# Mutating a minibinder against D-alanyl-D-alanine carboxypeptidase

The surface this binder covers on D-alanyl-D-alanine carboxypeptidase, from Pseudomonadota, is a patchwork of loops, strands and helices. One loop presents isoleucine, valine and tyrosine in a row. Another offers valine, serine and a pair of prolines, while a leucine, lysines and an arginine lie elsewhere on the site.

Target sequence, possibly one domain of the enzyme: MLNPTEAERSQQAPPQSTPAKEKSGASWVNKFPGSTSTDDLDPVFRDKVKKFLAAIADAGGSVAIAATYRPRERAYLMHYSSKVSRGDIEAAKVPAMAGVDIEWVHASEEASKKAASAMAKAFGIVYPPALISRHTERCAIDMTVSGIVGKKIKNASNEEVEIKKLSDLNAVGASYGVNKLVSDPPHWSDDGH

Starting minibinder, 63 residues: MKFKEVYKYDKELGSFKLVFSELSEDFKNMSPEQLKARLEYSKEMVKESGLEKLFKFVERPLQ

The two are predicted to dock like this:
Amino acid sequence: MLNPTEAERSQQAPPQSTPAKEKSGASWVNKFPGSTSTDDLDPVFRDKVKKFLAAIADAGGSVAIAATYRPRERAYLMHYSSKVSRGDIEAAKVPAMAGVDIEWVHASEEASKKAASAMAKAFGIVYPPALISRHTERCAIDMTVSGIVGKKIKNASNEEVEIKKLSDLNAVGASYGVNKLVSDPPHWSDDGH
Amino acid sequence: MKFKEVYKYDKELGSFKLVFSELSEDFKNMSPEQLKARLEYSKEMVKESGLEKLFKFVERPLQ
């Protein structure tokens, strides 16, 4: 009959030795995946987005969702992989984040920058995204709309709007509380940022 | 043999910032047709918004 042995208890003891952290590198890019689901949106914003999407579908348009929620852990990794790789912060000075047990420091600063560069490349970024954004707060959706130019769509007041160019959709989205950030083409959010 | 990137001018950095790469992990589940449609959408929105000078649409060799 097996009770925990002395060896098993020693292995399960509180950390009298700190477990080695996993070093930074491309293996980290999958650990905190982003979402493409409206189910991961803030409930209030989700309702607004779903109504807007229904109006687009009713008008005969199609939507491709590229991003909704970005975990703060993912934003942290993206942000600091960029900063370390660029030399904007030394690896040893990257702030820790709860729940992200990463070791940014390699045998040299050059090795640390190389590992961070591999992460940034795997993320598909060069410059650091914000640590906190409407995506980390579940209040943004990156999506593209097709098949809508030349169609009529109902706004939130049930008024029919003719879409003559893609940007005519911006006011329709705003009527649902889904606001376009014009300077970021696929980006819509609760506050337009 | 090539992949597409989009850069946007970032006032705070004073330089162009990569905002889209076909190689991004965020887009690994998108088909080539979906990626093409996203790029065409972005180009048209940039044009309609008068923001062409703030964006660069480029192709890069794999490597």
């Amino acid at each position: 009959m097996l009770n925990p042995t002395e060896a098993e208890r020693s292995q399960q003891a509180p950390p009298q030795s700190t477990p080695a952290k996993e070093k930074s590198g491309a293996s980290w890019v999958n650990k905190f995946p982003g979402s493409t689901s409206t189910d991961d949106l803030d409930p209030v914003f989700r309702d607004k987005v779903k109504k807007f999407l229904a109006a687009i579908a009713d008008a005969g348009g199609s939507v491709a969702i590229a991003a909704t929620y970005r975990p703060r852990e993912r934003a942290y990794l993206m942000h600091y992989s960029s900063k370390v790789s660029r030399g904007d912060i030394e690896a040893a000075k990257v702030p820790a984040m709860a729940g992200v047990d990463i070791e940014w420091v390699h045998a040299s600063e050059e090795a640390s920058k190389k590992a961070a560069s591999a992460m940034a490349k795997a993320f598909g970024i060069v410059y650091p995204p914000a640590l906190i954004s409407r995506h980390t707060e579940r209040c943004a959706i990156d999506m593209t709309v097709s098949g809508i130019v030349g169609k009529k769509i109902k706004n939130a007041s049930n008024e029919e709007v003719e879409i003559k160019k893609l940007s005519d959709l911006n006011a329709v989205g705003a009527s649902y509380g889904v606001n376009k950030l014009v300077s970021d083409p696929p980006h819509w959010s609760d506050d337009g940022h | 043999m090539k992949f597409k990137e989009v850069y946007k001018y970032d006032k705070e950095l004073g330089s162009f910032k990569l905002v889209f790469s076909e190689l991004s992990e965020d887009f690994k589940n998108m088909s080539p047709e979906q990626l093409k449609a996203r790029l065409e959408y972005s180009k048209e929105m940039v044009k309609e918004s008068g923001l062409e000078k703030l964006f660069k649409f480029v192709e890069r060799p794999l490597q």

All structures and binding effects described here come from computation, and none has been measured. Each candidate carries mutations chosen by a script and is compared with the best design so far, from which it is made.

1. Changing Lys17 to Asn, in the binder's second strand, leaves predicted binding about the same. Both side chains rest against the target's Tyr127, which suggests that this contact needs neither lysine's length nor its charge. Binder Leu18 loses touch with target Ile125 at no apparent cost. The starting design stays.

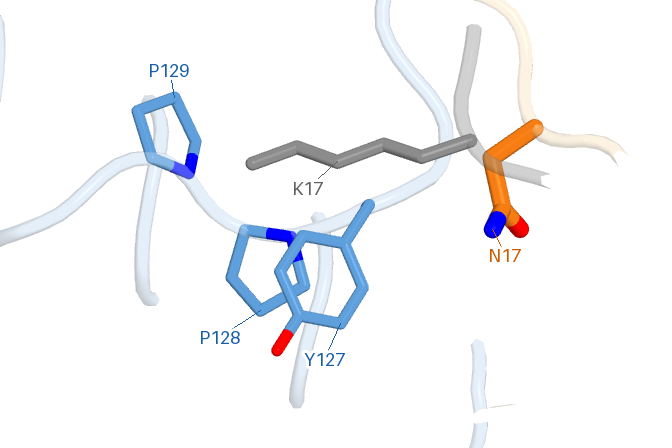
Binder Lys17 to Asn beside target Tyr127, Pro128 and Pro129, with the old side chain in gray, the new one in orange and target residues in blue. Only one of the repeated predictions is pictured each time, with dashes for its possible hydrogen bonds; the description keeps to bonds found in a majority of the models.

2. Lys17 to Ile and Leu18 to Ile, together in the second strand, give a predicted loss. Position 17 still meets target Tyr127, but position 18 keeps only Val126 of its former partners, Ile125 and Val126. Binder Lys8 also loses a hydrogen bond to target Ser183, and binder Leu51 leaves target Val182. Isoleucine branches closer to the backbone than leucine and may fit less well, though neither mutation can be blamed alone. Both are dropped.

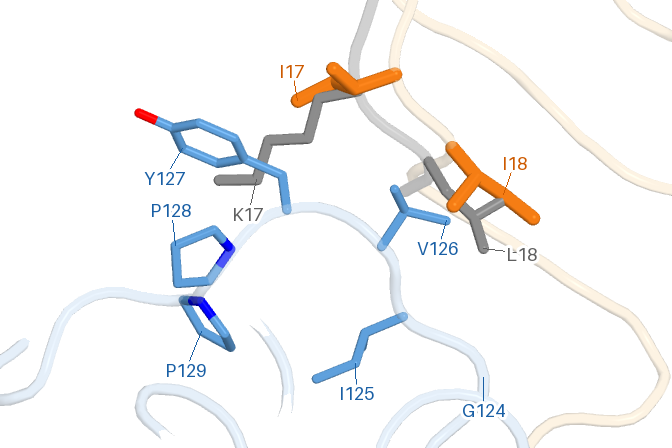
Binder Lys17 to Ile and Leu18 to Ile along the target stretch from Gly124 to Pro129.

3. Met45 to Tyr, in the binder's helix, is predicted to destabilize the complex severely and is discarded. Methionine lies among the target's Leu166, Lys180 and Pro185. The tyrosine candidate cannot be placed reliably, so its contacts are unknown. A rigid ring with a polar tip may be too much for a space that suits a flexible, nonpolar chain.

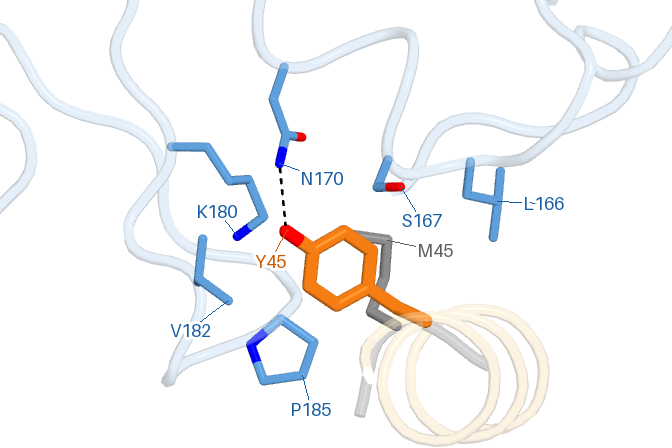
Binder Met45 to Tyr near target Leu166, Lys180 and Pro185.

4. With Glu25 to Asp, in a binder loop, the prediction is essentially unchanged. Glutamate only grazes the target, whereas aspartate contacts its Val29 and Phe123, forms a salt bridge with Arg74 and shares a backbone hydrogen bond with Phe123. Binder Leu18 meanwhile loses target Ile125. Extra contacts need not add up to a predicted gain, and the starting design stays.

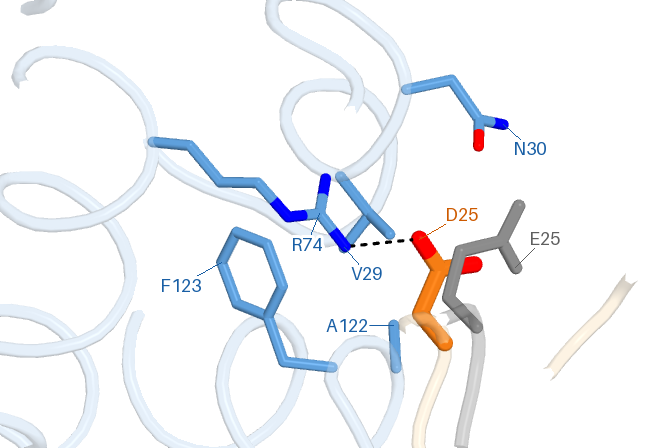
Binder Glu25 to Asp with target Val29, Asn30, Arg74, Ala122 and Phe123.

5. Glu22 to Ser, also in a loop, outperforms the starting design in silico. Neither side chain makes a lasting contact with the target, so the effect is probably indirect. Binder Glu25 gains a hydrogen bond to target Asn30 and a contact with Ala122. Against that, binder Lys8 and Ser24 lose hydrogen bonds to target Ser183 and Phe123 respectively, and binder Leu18 loses target Ile125. The loop may settle differently, but these trades do not clearly explain the result. This candidate becomes the best design so far.

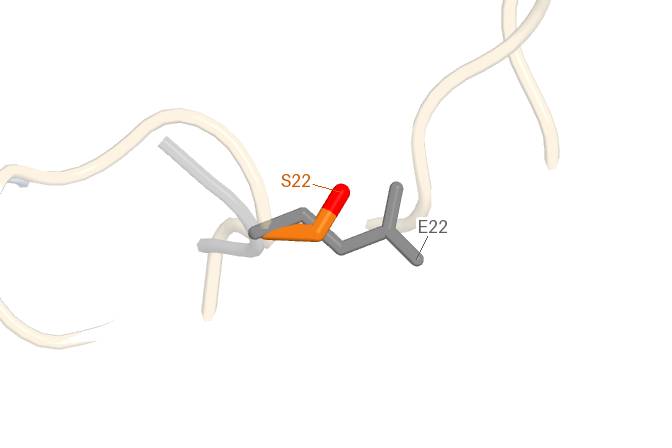
Binder Glu22 to Ser, with no target residue close enough to draw.

6. Pairing Arg38 to Lys in the helix with Leu51 to Tyr in a loop brings a large predicted loss. Beforehand, Arg38 leans on target Thr144, and Leu51 just brushes target Val182 and Ser183. Afterwards, the binder's placement is uncertain. Either losing arginine's broad charged tip or adding tyrosine's bulk could be responsible, and neither mutation is kept.

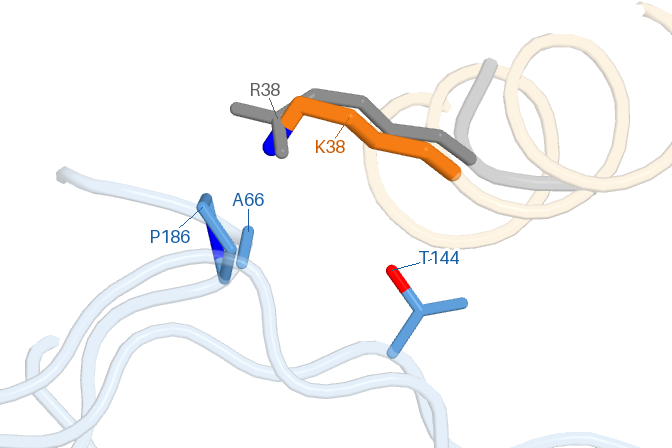
Binder Arg38 to Lys near target Ala66, Thr144 and Pro186.

7. When Lys17 to Asn is combined with Met45 to Leu, the modelled interface improves. Position 17 stays against target Tyr127. In the helix, Leu45 keeps target Lys180 and Pro185 and trades Leu166 for Ser167, while binder Leu51 gains contact with target Val182. Asn17 alone is neutral in the starting design, which points to Leu45 as the likelier cause. Leucine is hydrophobic like methionine but less flexible, so it may cost less to hold in place. Both mutations carry forward.

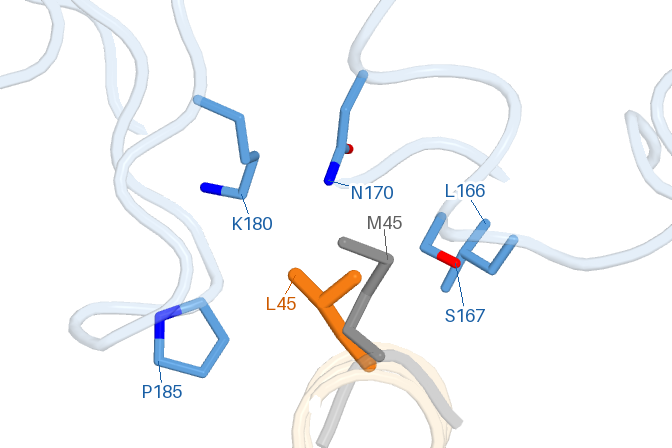
Binder Met45 to Leu among target Leu166, Ser167, Lys180 and Pro185.

8. Phe55 to Glu, in the third strand, underperforms by a wide margin in silico. The phenylalanine ring covers target Ser183 and Pro185, while the glutamate candidate has no dependable bound arrangement. Aromatic rings stack well against proline, and a charged group that prefers water is probably a poor substitute. Phe55 stays.

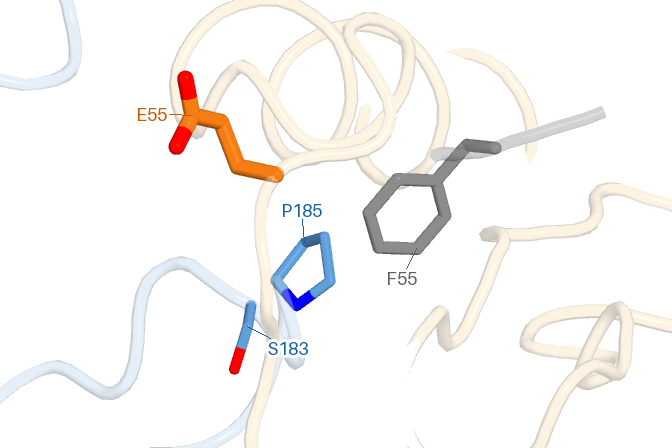
Binder Phe55 to Glu, overlaid on the earlier design's pose, beside target Ser183 and Pro185.

9. Leu18 to Arg in the second strand and Arg38 to Met in the helix make the modelled interface deteriorate sharply. Met38 keeps the contact with target Thr144. Leu18 sits against target Gly124 and Val126, but Arg18 hardly reaches Val126. Binder Asn17 and Leu51 also lose target Tyr127 and Ser183 respectively. A charge facing a nonpolar loop is a plausible cause, though the two mutations are not tested separately. Both are set aside.

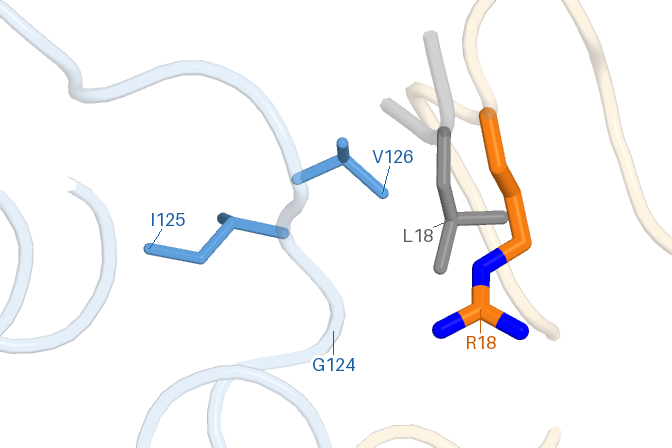
Binder Leu18 to Arg facing target Gly124, Ile125 and Val126.

10. On its own, Leu18 to Ala is predicted to destabilize the complex. Leucine's contacts with target Gly124 and Val126 shrink to a faint touch on Val126. A methyl group appears too short to cover this hydrophobic patch, so Leu18 is retained.

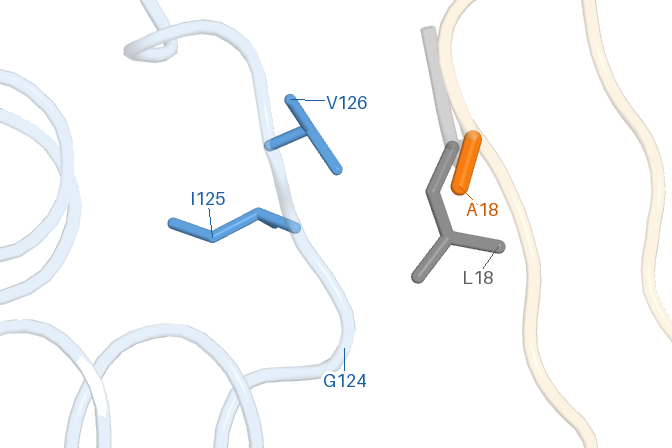
Binder Leu18 to Ala facing target Gly124, Ile125 and Val126.

11. Ser49 to Ile, in the helix, yields a predicted loss and is not kept. Serine scarcely meets target Val182, whereas isoleucine settles against it. That looks like a sensible hydrophobic pairing, so the contacts do not explain the outcome.

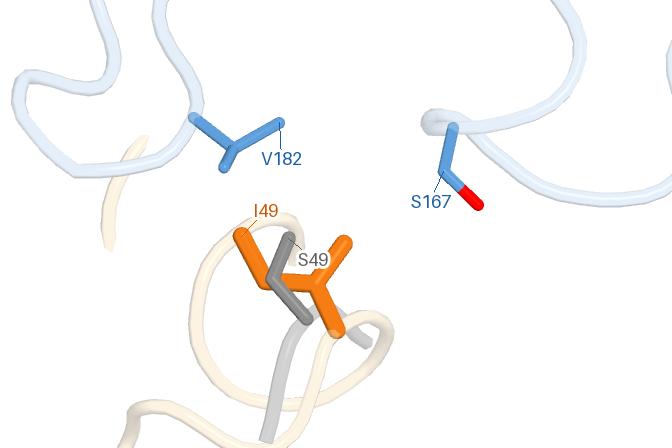
Binder Ser49 to Ile near target Ser167 and Val182.

12. For Asp26 to Leu, in a loop, the predicted loss is large. Aspartate forms a salt bridge with target Arg74, which leucine gives up for a contact with target Phe123. The charge pair seems to be worth much more than the nonpolar contact replacing it, and Asp26 stays.

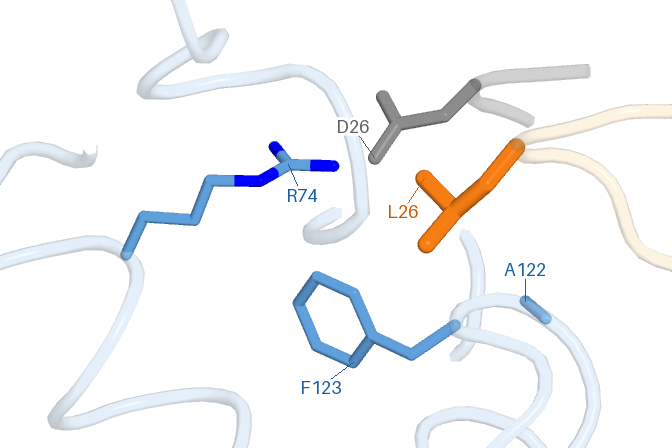
Binder Asp26 to Leu with target Arg74, Ala122 and Phe123.

13. Phe16 to Glu, in the second strand, is predicted to stabilize the complex. By this stage Phe16 has no persistent target contact, and glutamate only skims target Tyr127. Next door, however, binder Asn17 gains a hydrogen bond to the backbone of Tyr127, while binder Arg38 loses target Thr144. The benefit may come from a shift in how the strand meets the target loop. This is now the best design so far.

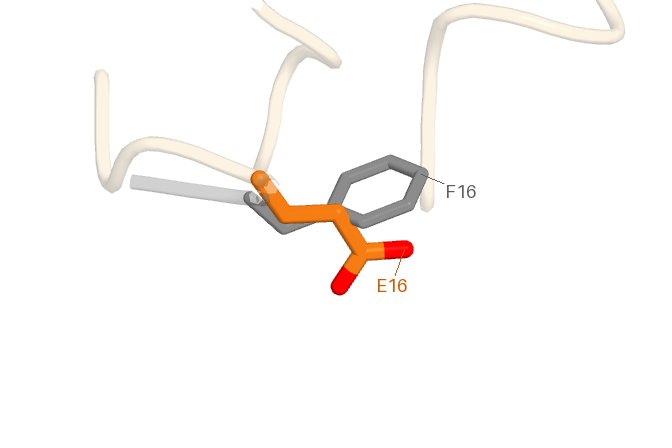
Binder Phe16 to Glu, with no target residue near enough to be shown.

14. Phe27 to Trp, in a loop, underperforms heavily in silico. Phenylalanine lies at the edge of contact with target Ala66, tryptophan presses against it, and binder Arg38 regains target Thr144. These added contacts do not account for the result, although the larger ring might strain the binder's loop. Phe27 remains.

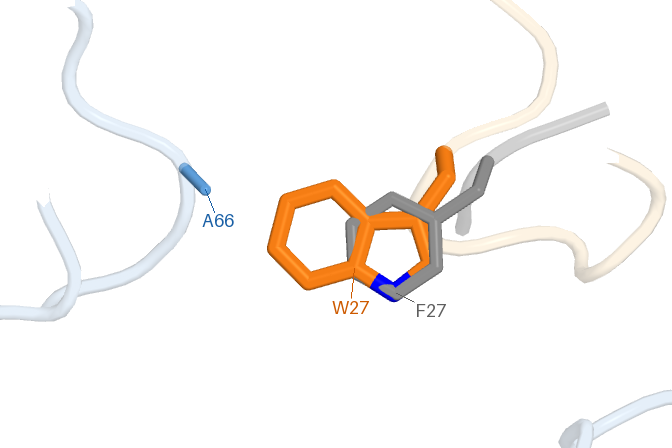
Binder Phe27 to Trp beside target Ala66.

15. With Leu18 to Phe in the second strand and Leu51 to Phe in a loop, the modelled interface deteriorates greatly. Leu18 spans target Gly124, Ile125 and Val126, and Leu51 lies on target Val182 and Ser183. With both rings present, no trustworthy placement emerges. One or both sites may lack room for an aromatic side chain, and the leucines are kept.

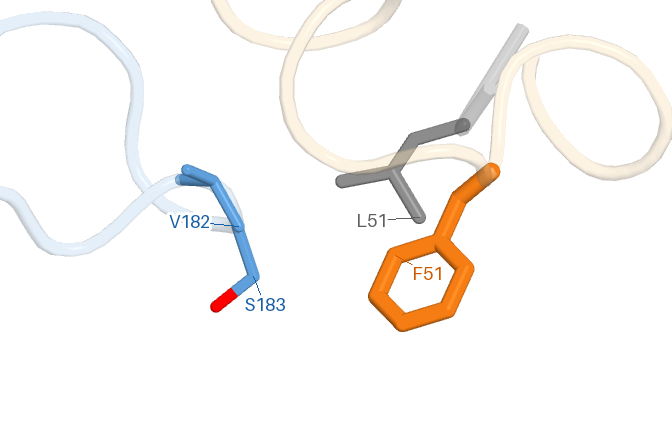
Binder Leu51 to Phe, overlaid on the earlier design's pose, beside target Val182 and Ser183.

The best design overall is candidate 13, which carries Phe16 to Glu, Lys17 to Asn, Glu22 to Ser and Met45 to Leu. It shows a large predicted gain over the start, and its interface is modelled with confidence.

Final sequence: MKFKEVYKYDKELGSENLVFSSLSEDFKNMSPEQLKARLEYSKELVKESGLEKLFKFVERPLQ

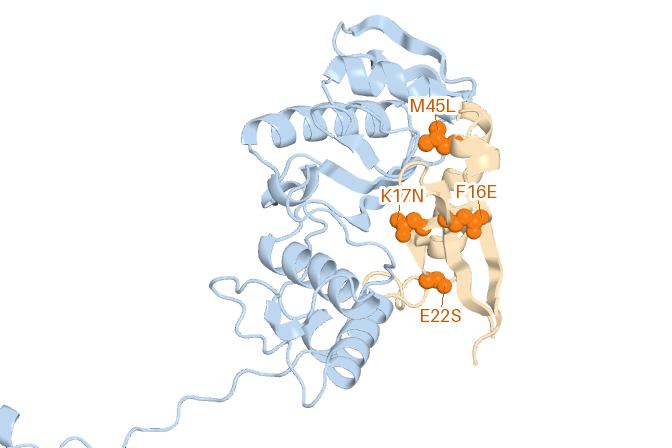
The whole final complex, with the target in pale blue, the binder in pale orange and the side chains that differ from the start as orange spheres.

Against this target, the predictions favor hydrophobic side chains of matched size. Leucine suits binder position 18, on the target's Gly124 to Val126, where alanine seems too small. It also suits position 45, among target Leu166, Ser167, Lys180 and Pro185, where tyrosine fares much worse. Binder Phe55 covers target Ser183 and Pro185. Binder Leu51 covers target Val182 and Ser183, although its replacements are tested only alongside other mutations.

Among polar contacts, the predictions favor an acidic residue at binder position 26, opposite target Arg74. They also favor binder Glu16 and Ser22, possibly because these help Asn17 and Glu25 form hydrogen bonds to target Tyr127 and Asn30. Other contacts persist but are untested: binder Tyr41, Glu44 and Glu48 gather around target Leu166, and binder Lys8 bonds to the backbone of target Ser183.

The changes to avoid, as modelled, are removing the charge at binder position 26, putting glutamate at 55, shrinking 18, and adding bulk with tryptophan at 27, tyrosine at 45 or isoleucine at 49, even where the new side chain makes an extra contact.